The target was an archaeal protein containing a DUF385 domain, and the binder was a nanobody (VHH) directed at a surface of helices, strands and loops.

Target sequence: MKISEELFRPILVTKGRKTGKEHSVMLRAVNHNGKIYFSRHRPDGDWFQNAIINSQVKVQYNGTVFTGHAKLVEDEELNKKISELKYPGEERAKEKRVTIEVTLD

Starting nanobody: EVQLVESGGGLVKPGGSLRLSCAASGFTVSRKRMFWFRQAPGKEREFVSAIWSDGSTYYADSVKGRFTISRDNAKNSLYLQMNSLRAEDTAVYYCVTIVSSGPYQAPYWGQGTLVTVSS

Backbone model:
Amino acid sequence: MKISEELFRPILVTKGRKTGKEHSVMLRAVNHNGKIYFSRHRPDGDWFQNAIINSQVKVQYNGTVFTGHAKLVEDEELNKKISELKYPGEERAKEKRVTIEVTLD
Amino acid sequence: EVQLVESGGGLVKPGGSLRLSCAASGFTVSRKRMFWFRQAPGKEREFVSAIWSDGSTYYADSVKGRFTISRDNAKNSLYLQMNSLRAEDTAVYYCVTIVSSGPYQAPYWGQGTLVTVSS
């Protein structure tokens, strides 16, 4: 089952850094070229740190749980593209962000 | 083979300074996103600072204004200058990069260097 929306609000589930306990957060996400992107301004957030440390994640949307794996986006042009897609036509699209790319299993 | 070796930890009084170093091999520091994390006794590892390949720097709120991350491309090394140290900064400090293994990505941790801030 594909997620067809380009812009949507799933729940991202990450594993806690030491205990492995699941942590859930609803985030604005971008579906682009078959992958799901989550971003924030700073790398010190819990979900970002968790996804960096343990790449096994889940995406919950419309009653379905998808498993996947996260990667840090290192391509700055892709970072900018994702911000533009997340906030189309808005000044905040220009703000620098850090981004996790999720590939669903 | 990726290696990260931290040094520069030690015992320091509150208000003091330390400079941590991380010698990297097996990759080029300036081409990777590099991190400092720390772990205090009984606590989870937490983000301290990062430097992106484009030179952008980031700091946890608790260290902003006191700590400075930098790198030396010629020495392939990462640094953390720690000023105005507090008891709460006591932790093992880790140099971290992200490595790929096939379709997966995971952190690679150095062995850590202990910083103790005590009277």

The target site combined the nonpolar residues P43, I52, I53, L72 and V98 with charged ones, including R17, R42, K71, E74, E76 and K96. The nanobody met it with all three CDRs and part of its framework. Numbering is sequential along each chain and follows no antibody scheme.

All structures and binding effects described here were predicted by computation, and none was measured. Each design was made from the best design so far and compared with it.

## Design 1: I98L

The CDR3 substitution I98L was expected to help binding and was carried forward. Isoleucine had rested against target I52, whereas leucine reached both I52 and L72. Moving the side chain's branch outward probably let it span this nonpolar patch better. The gain came although binder F37 left target Q49 and binder P103 lost its backbone hydrogen bond to target H69.

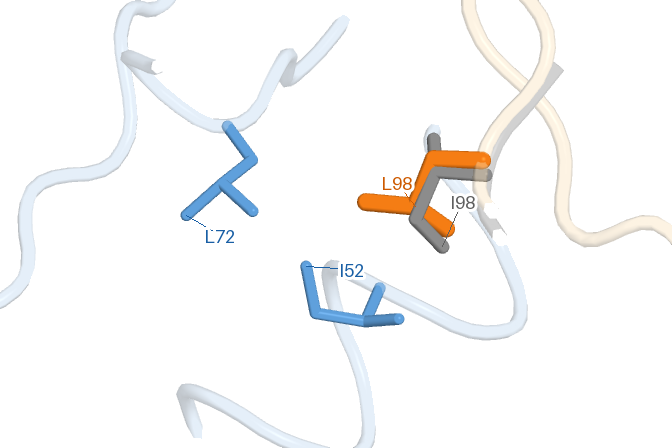
I98L is shown with the old side chain in gray, the new one in orange, and target I52 and L72 in blue. These views use one predicted model apiece and draw its polar contacts as dashes; only those that persist from model to model count as bonds in the text.

## Design 2: L98V+Y104T

Together, L98V+Y104T in CDR3 were expected to hurt, and neither was kept. Valine still touched target I52 and L72, threonine took over tyrosine's contact with target H69, and binder F37 regained target Q49. The smaller side chains may have covered their partners less fully, but the contacts did not explain the loss or assign it to either substitution.

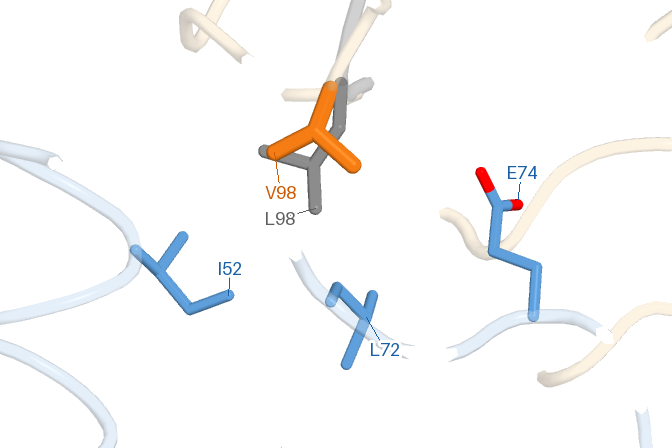
L98V is shown beside target I52, L72 and E74.

## Design 3: P103Y+P107L

P103Y+P107L was expected to hurt greatly and was discarded. In CDR3, P103 had only grazed target H69 and K71, while P107 lay against target I53. The variant could not be placed reliably, so its contacts were unknown. Proline restricts the backbone, and one or both of these prolines may have held the loop in shape.

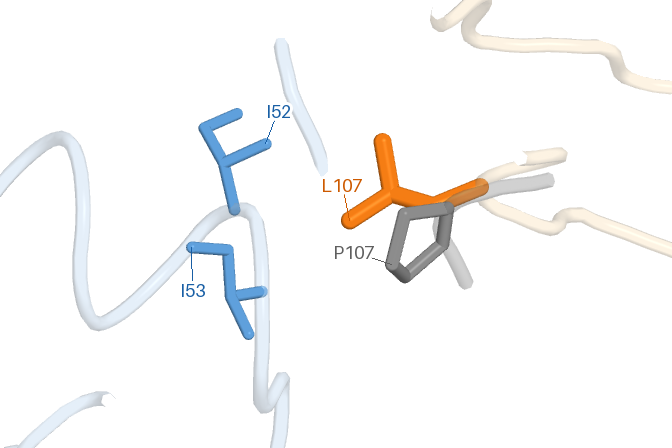
P107L is laid onto the earlier design's pose, near target I52 and I53.

## Design 4: D54S+Y58W

In CDR2, D54S+Y58W was expected to help, and both substitutions were retained. Aspartate had put a negative charge near target E76, and serine replaced that likely repulsion with a hydrogen bond. Tryptophan kept tyrosine's packing against target P43 and V98 and extended it to K96 and R97. The backbone of binder T57 also gained a hydrogen bond to target K96. Charge relief and broader packing were both plausible causes, but their shares could not be separated.

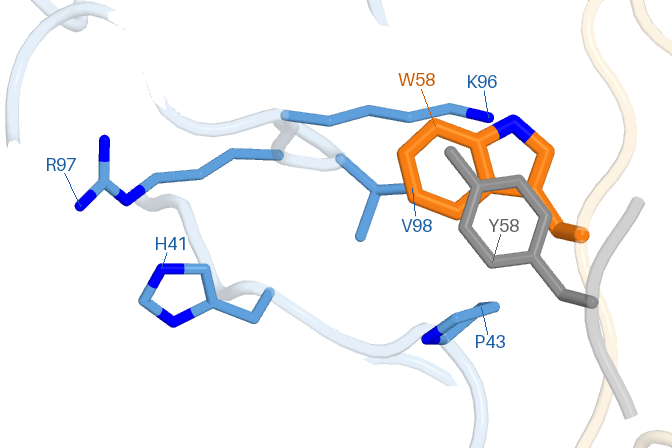
Y58W is shown among target H41, P43, K96, R97 and V98.

## Design 5: T57I

T57I was expected to make little difference and was not adopted. This CDR2 position hydrogen-bonded to target K96 through its backbone, which isoleucine could do as readily as threonine.

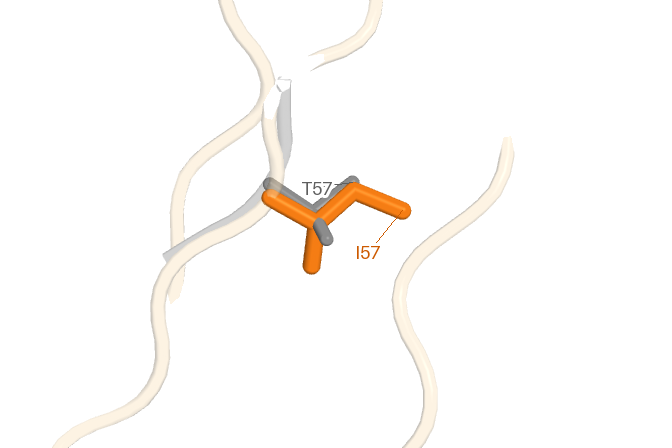
T57I is shown with no target residue close enough to be drawn.

## Design 6: S100N

No real change was expected from S100N in CDR3, so serine stayed. It had no stable contact with the target, and asparagine only brushed target K71. Nearby, a backbone hydrogen bond between binder G102 and target K71 gave way to one between binder P103 and target H69, possibly an even exchange.

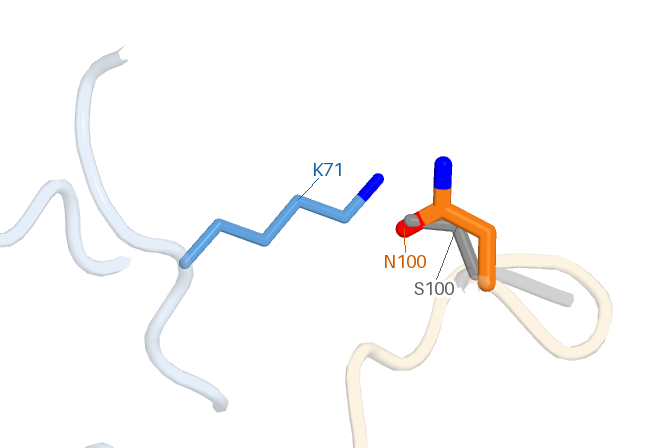
S100N is shown beside target K71.

## Design 7: W52F

The CDR2 substitution W52F was expected neither to help nor to hurt, and it was set aside. Phenylalanine preserved the packing against target L72 and added V98, while binder G102 lost its hydrogen bond to target K71. Either aromatic ring seemed adequate for this nonpolar surface.

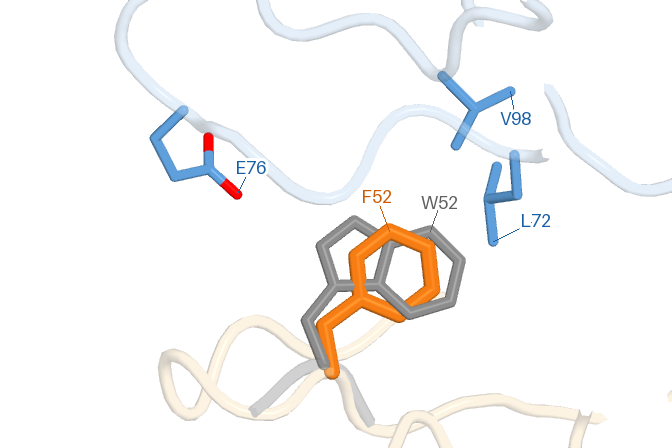
W52F is shown with target L72, E76 and V98.

## Design 8: T57Q

T57Q was expected to leave binding about the same, and threonine remained. With glutamine, the backbone hydrogen bond to target K96 faded to a marginal contact, suggesting that this bond contributed little.

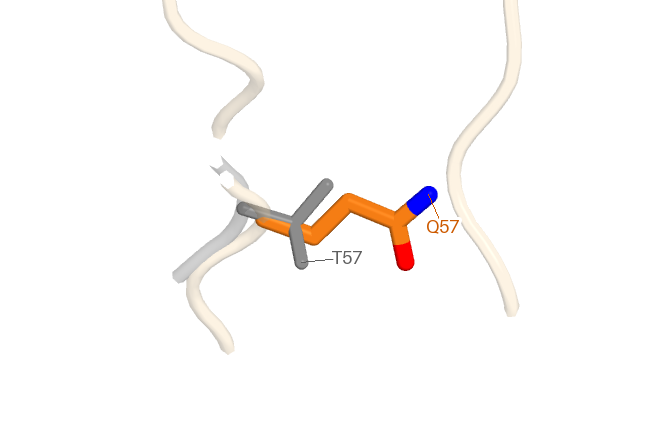
T57Q is shown with no target residue within drawing distance.

## Design 9: G102W+P107W

The CDR3 pair G102W+P107W was expected to hurt severely and was dropped. G102 had made a backbone hydrogen bond to target K71, and P107 had packed against target I53. Afterward, no dependable arrangement of the complex emerged. Bulky rings may have crowded the interface or disturbed a loop shaped by glycine and proline. As in design 3, P107 was not replaced alone, so its role remained an inference.

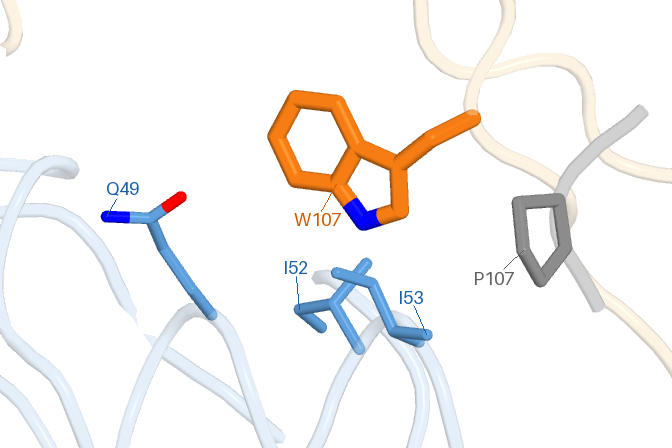
P107W is shown near target Q49, I52 and I53.

## Design 10: R33V

R33V in CDR1 was expected to help, and it joined I98L, D54S and Y58W in the best design so far. Arginine had formed a salt bridge with target E74 and a hydrogen bond to the backbone of target L72. Valine gave these up, still packed against both residues, and bonded to E74 through its own backbone. Binder W52 also gained packing against target E76, and binder S56 a hydrogen bond to target K96. A compact side chain may have let the loops settle more closely, outweighing a salt bridge that had to compete with water.

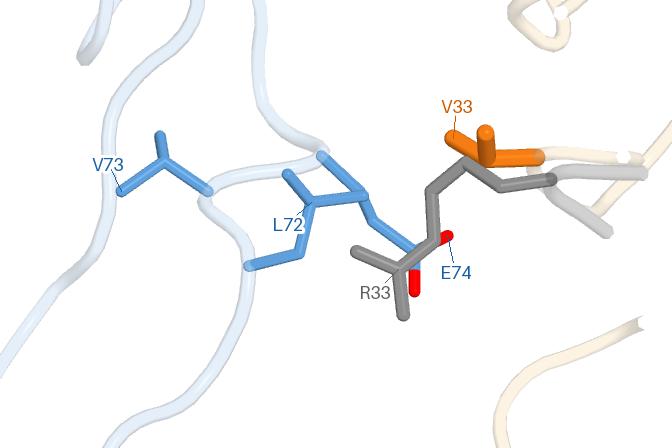
R33V is shown beside target L72, V73 and E74.

## Design 11: Q105R

Q105R in CDR3 was expected to hurt and was not kept. Glutamine had packed against target K71 and hydrogen-bonded to the backbone of target L72, while its own backbone bonded to target S55. Arginine traded all this for a salt bridge with target E74 and brought a positive charge near K71. Elsewhere, binder W52 and L98 lost their respective contacts with target E76 and I52, and binder S56 switched from target K96 to E76. The salt bridge apparently could not repay the lost fit and added repulsion.

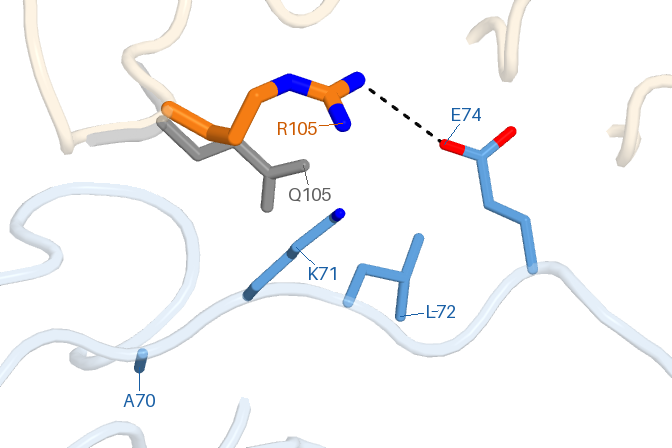
Q105R is shown with target A70, K71, L72 and E74.

## Design 12: Q105W

At the same position, Q105W was expected to hurt greatly, so glutamine stayed. Tryptophan retained the contacts with target S55 and K71 but not the hydrogen bond to the L72 backbone. Binder G102 lost its bond to target K71, binder S56 again moved from target K96 to E76, and binder Y104 picked up target Q56. Both replacements of glutamine thus lost the L72 bond, suggesting that its amide mattered. Tryptophan's bulk may have added to the cost.

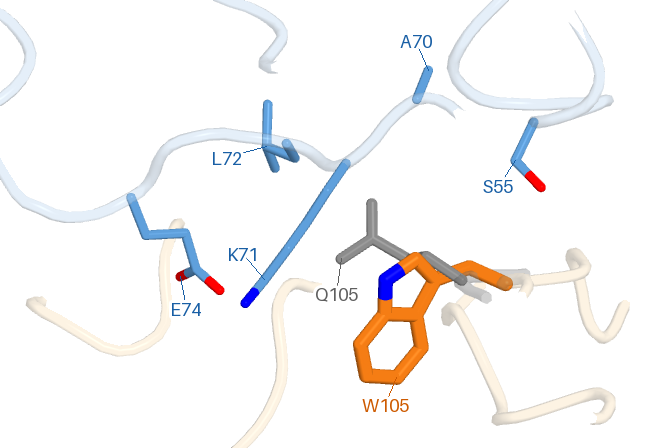
Q105W is shown among target S55, A70, K71, L72 and E74.

## Design 13: L98F

Little effect was expected from L98F, and leucine was retained. Phenylalanine spanned the same target residues, I52 and L72, so the patch seemed to accept a ring. Binder K32 gained a salt bridge with target E74 and binder F35 reached target I52, but binder E44 approached the like charge of target D46, perhaps offsetting those gains.

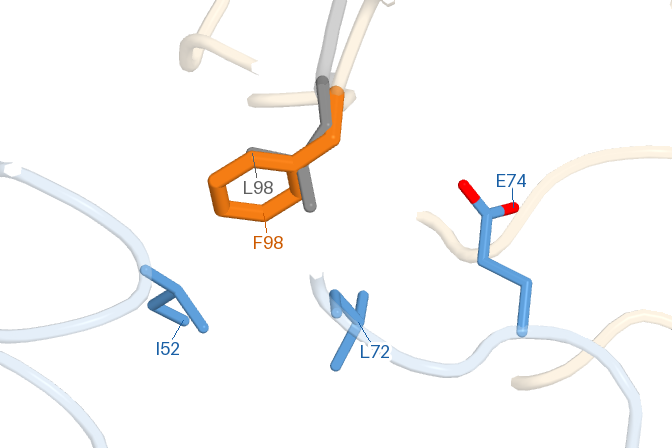
L98F is shown beside target I52, L72 and E74.

## Design 14: V33L

V33L was expected to hurt badly and was discarded. Leucine still packed against target L72 and E74, but the backbone hydrogen bond to E74 disappeared. Binder F37 lost target I53 and binder L98 lost target I52, although binder F35 gained I52. Since valine outperformed both arginine and leucine, a short side chain probably mattered more here than nonpolar character alone.

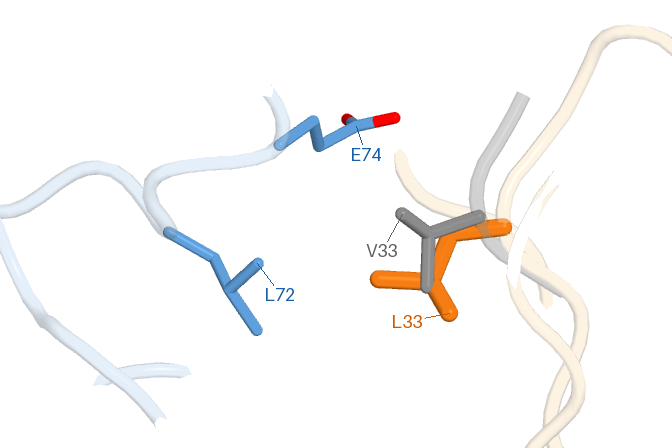
V33L is shown with target L72 and E74.

## Design 15: R31K

The CDR1 substitution R31K was expected to be neutral and was not carried forward. It preserved the positive charge, and neither side chain made lasting contact with the target.

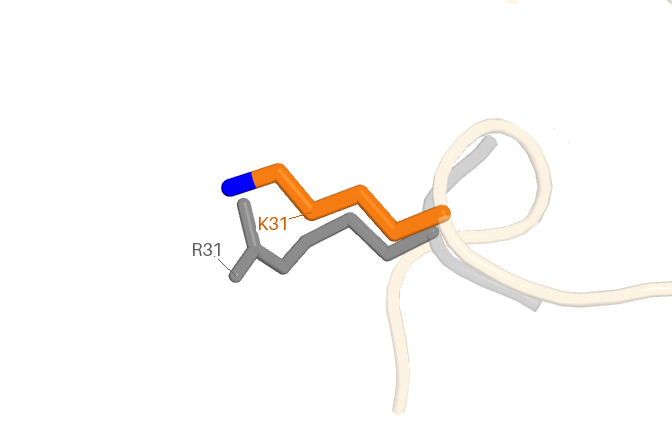
R31K is shown with no target residue near enough to appear.

## Design 16: F35L+Y104E

Taken together, F35L+Y104E were expected to change little, and neither was adopted. In CDR1, leucine lost phenylalanine's contact with target L72, while in CDR3 glutamate lay against target H69 as tyrosine had. Binder L98 also lost target I52. Either the lost packing was dispensable or one substitution compensated for the other.

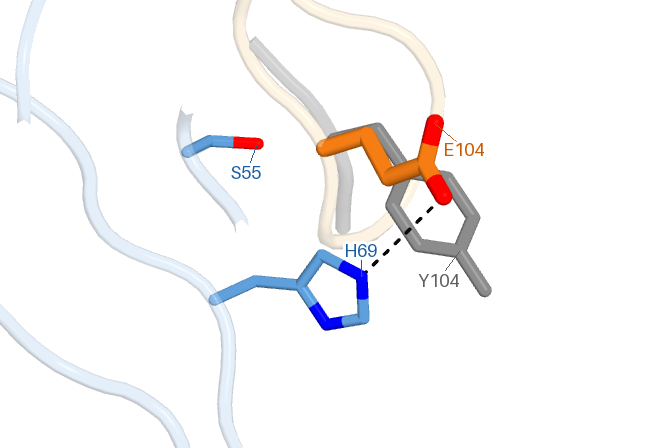
Y104E is shown beside target S55 and H69.

## Design 17: S54T

With S54T, binding was expected to stay much the same, and serine remained. Threonine kept the hydrogen bond to target E76 and added packing against it, but its extra methyl group brought no evident benefit.

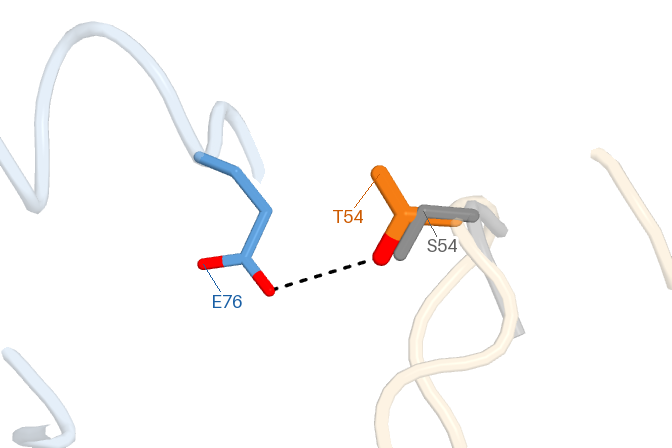
S54T is shown next to target E76.

## Design 18: S54G

S54G was also expected to have little effect and was not kept. Glycine lost the hydrogen bond and scarcely reached target E76. Because serine, threonine and glycine fared alike, any benefit from the earlier D54S probably came from removing the negative charge.

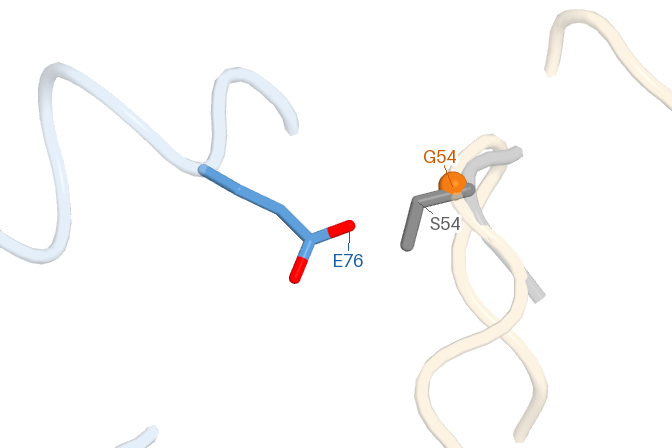
S54G is shown with target E76.

## The resulting design and the target's preferences

The best design overall was design 10, carrying R33V+D54S+Y58W+I98L. It was predicted to bind far better than the starting nanobody, and its interface was modelled with confidence.

Final sequence: EVQLVESGGGLVKPGGSLRLSCAASGFTVSRKVMFWFRQAPGKEREFVSAIWSSGSTWYADSVKGRFTISRDNAKNSLYLQMNSLRAEDTAVYYCVTLVSSGPYQAPYWGQGTLVTVSS

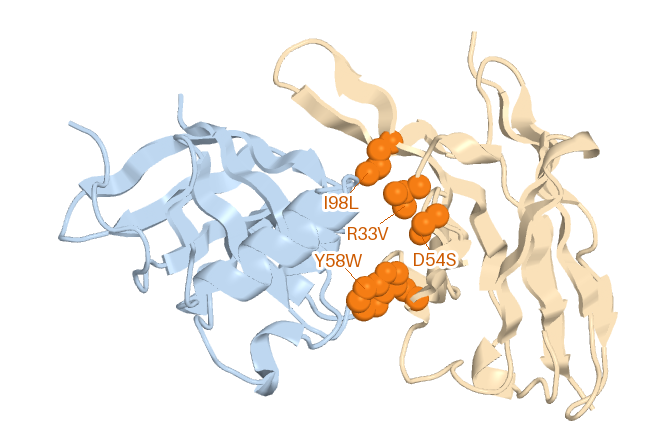
The whole final complex is shown with the target in pale blue, the binder in pale orange, and the side chains changed by R33V+D54S+Y58W+I98L as orange spheres.

The predictions favored nonpolar side chains of suitable size: a compact valine at binder position 33 against target L72 and E74, leucine or phenylalanine at 98 across target I52 and L72, and either aromatic ring tested at 52. Glutamine was preferred at binder position 105, where it bonded to the target backbone. In CDR2, they favored a small uncharged residue at 54 beside target E76, in combination with tryptophan at 58 over target P43, K96, R97 and V98.

The framework supplied further contacts that no substitution tested. Binder F37 and W109 met target I53, binder F47 met target P43, D44 and Q49, and binder E44 and D61 formed salt bridges with target R17 and R42, respectively. Binder positions 31, 57 and 100 tolerated the substitutions tried.

The predictions argued against longer side chains at binder position 33, arginine or tryptophan at 105, and probably a negative charge at 54. On the evidence of paired substitutions only, they also disfavored shrinking 98 and 104 together, and placing bulky residues at G102, P103 and P107 in CDR3.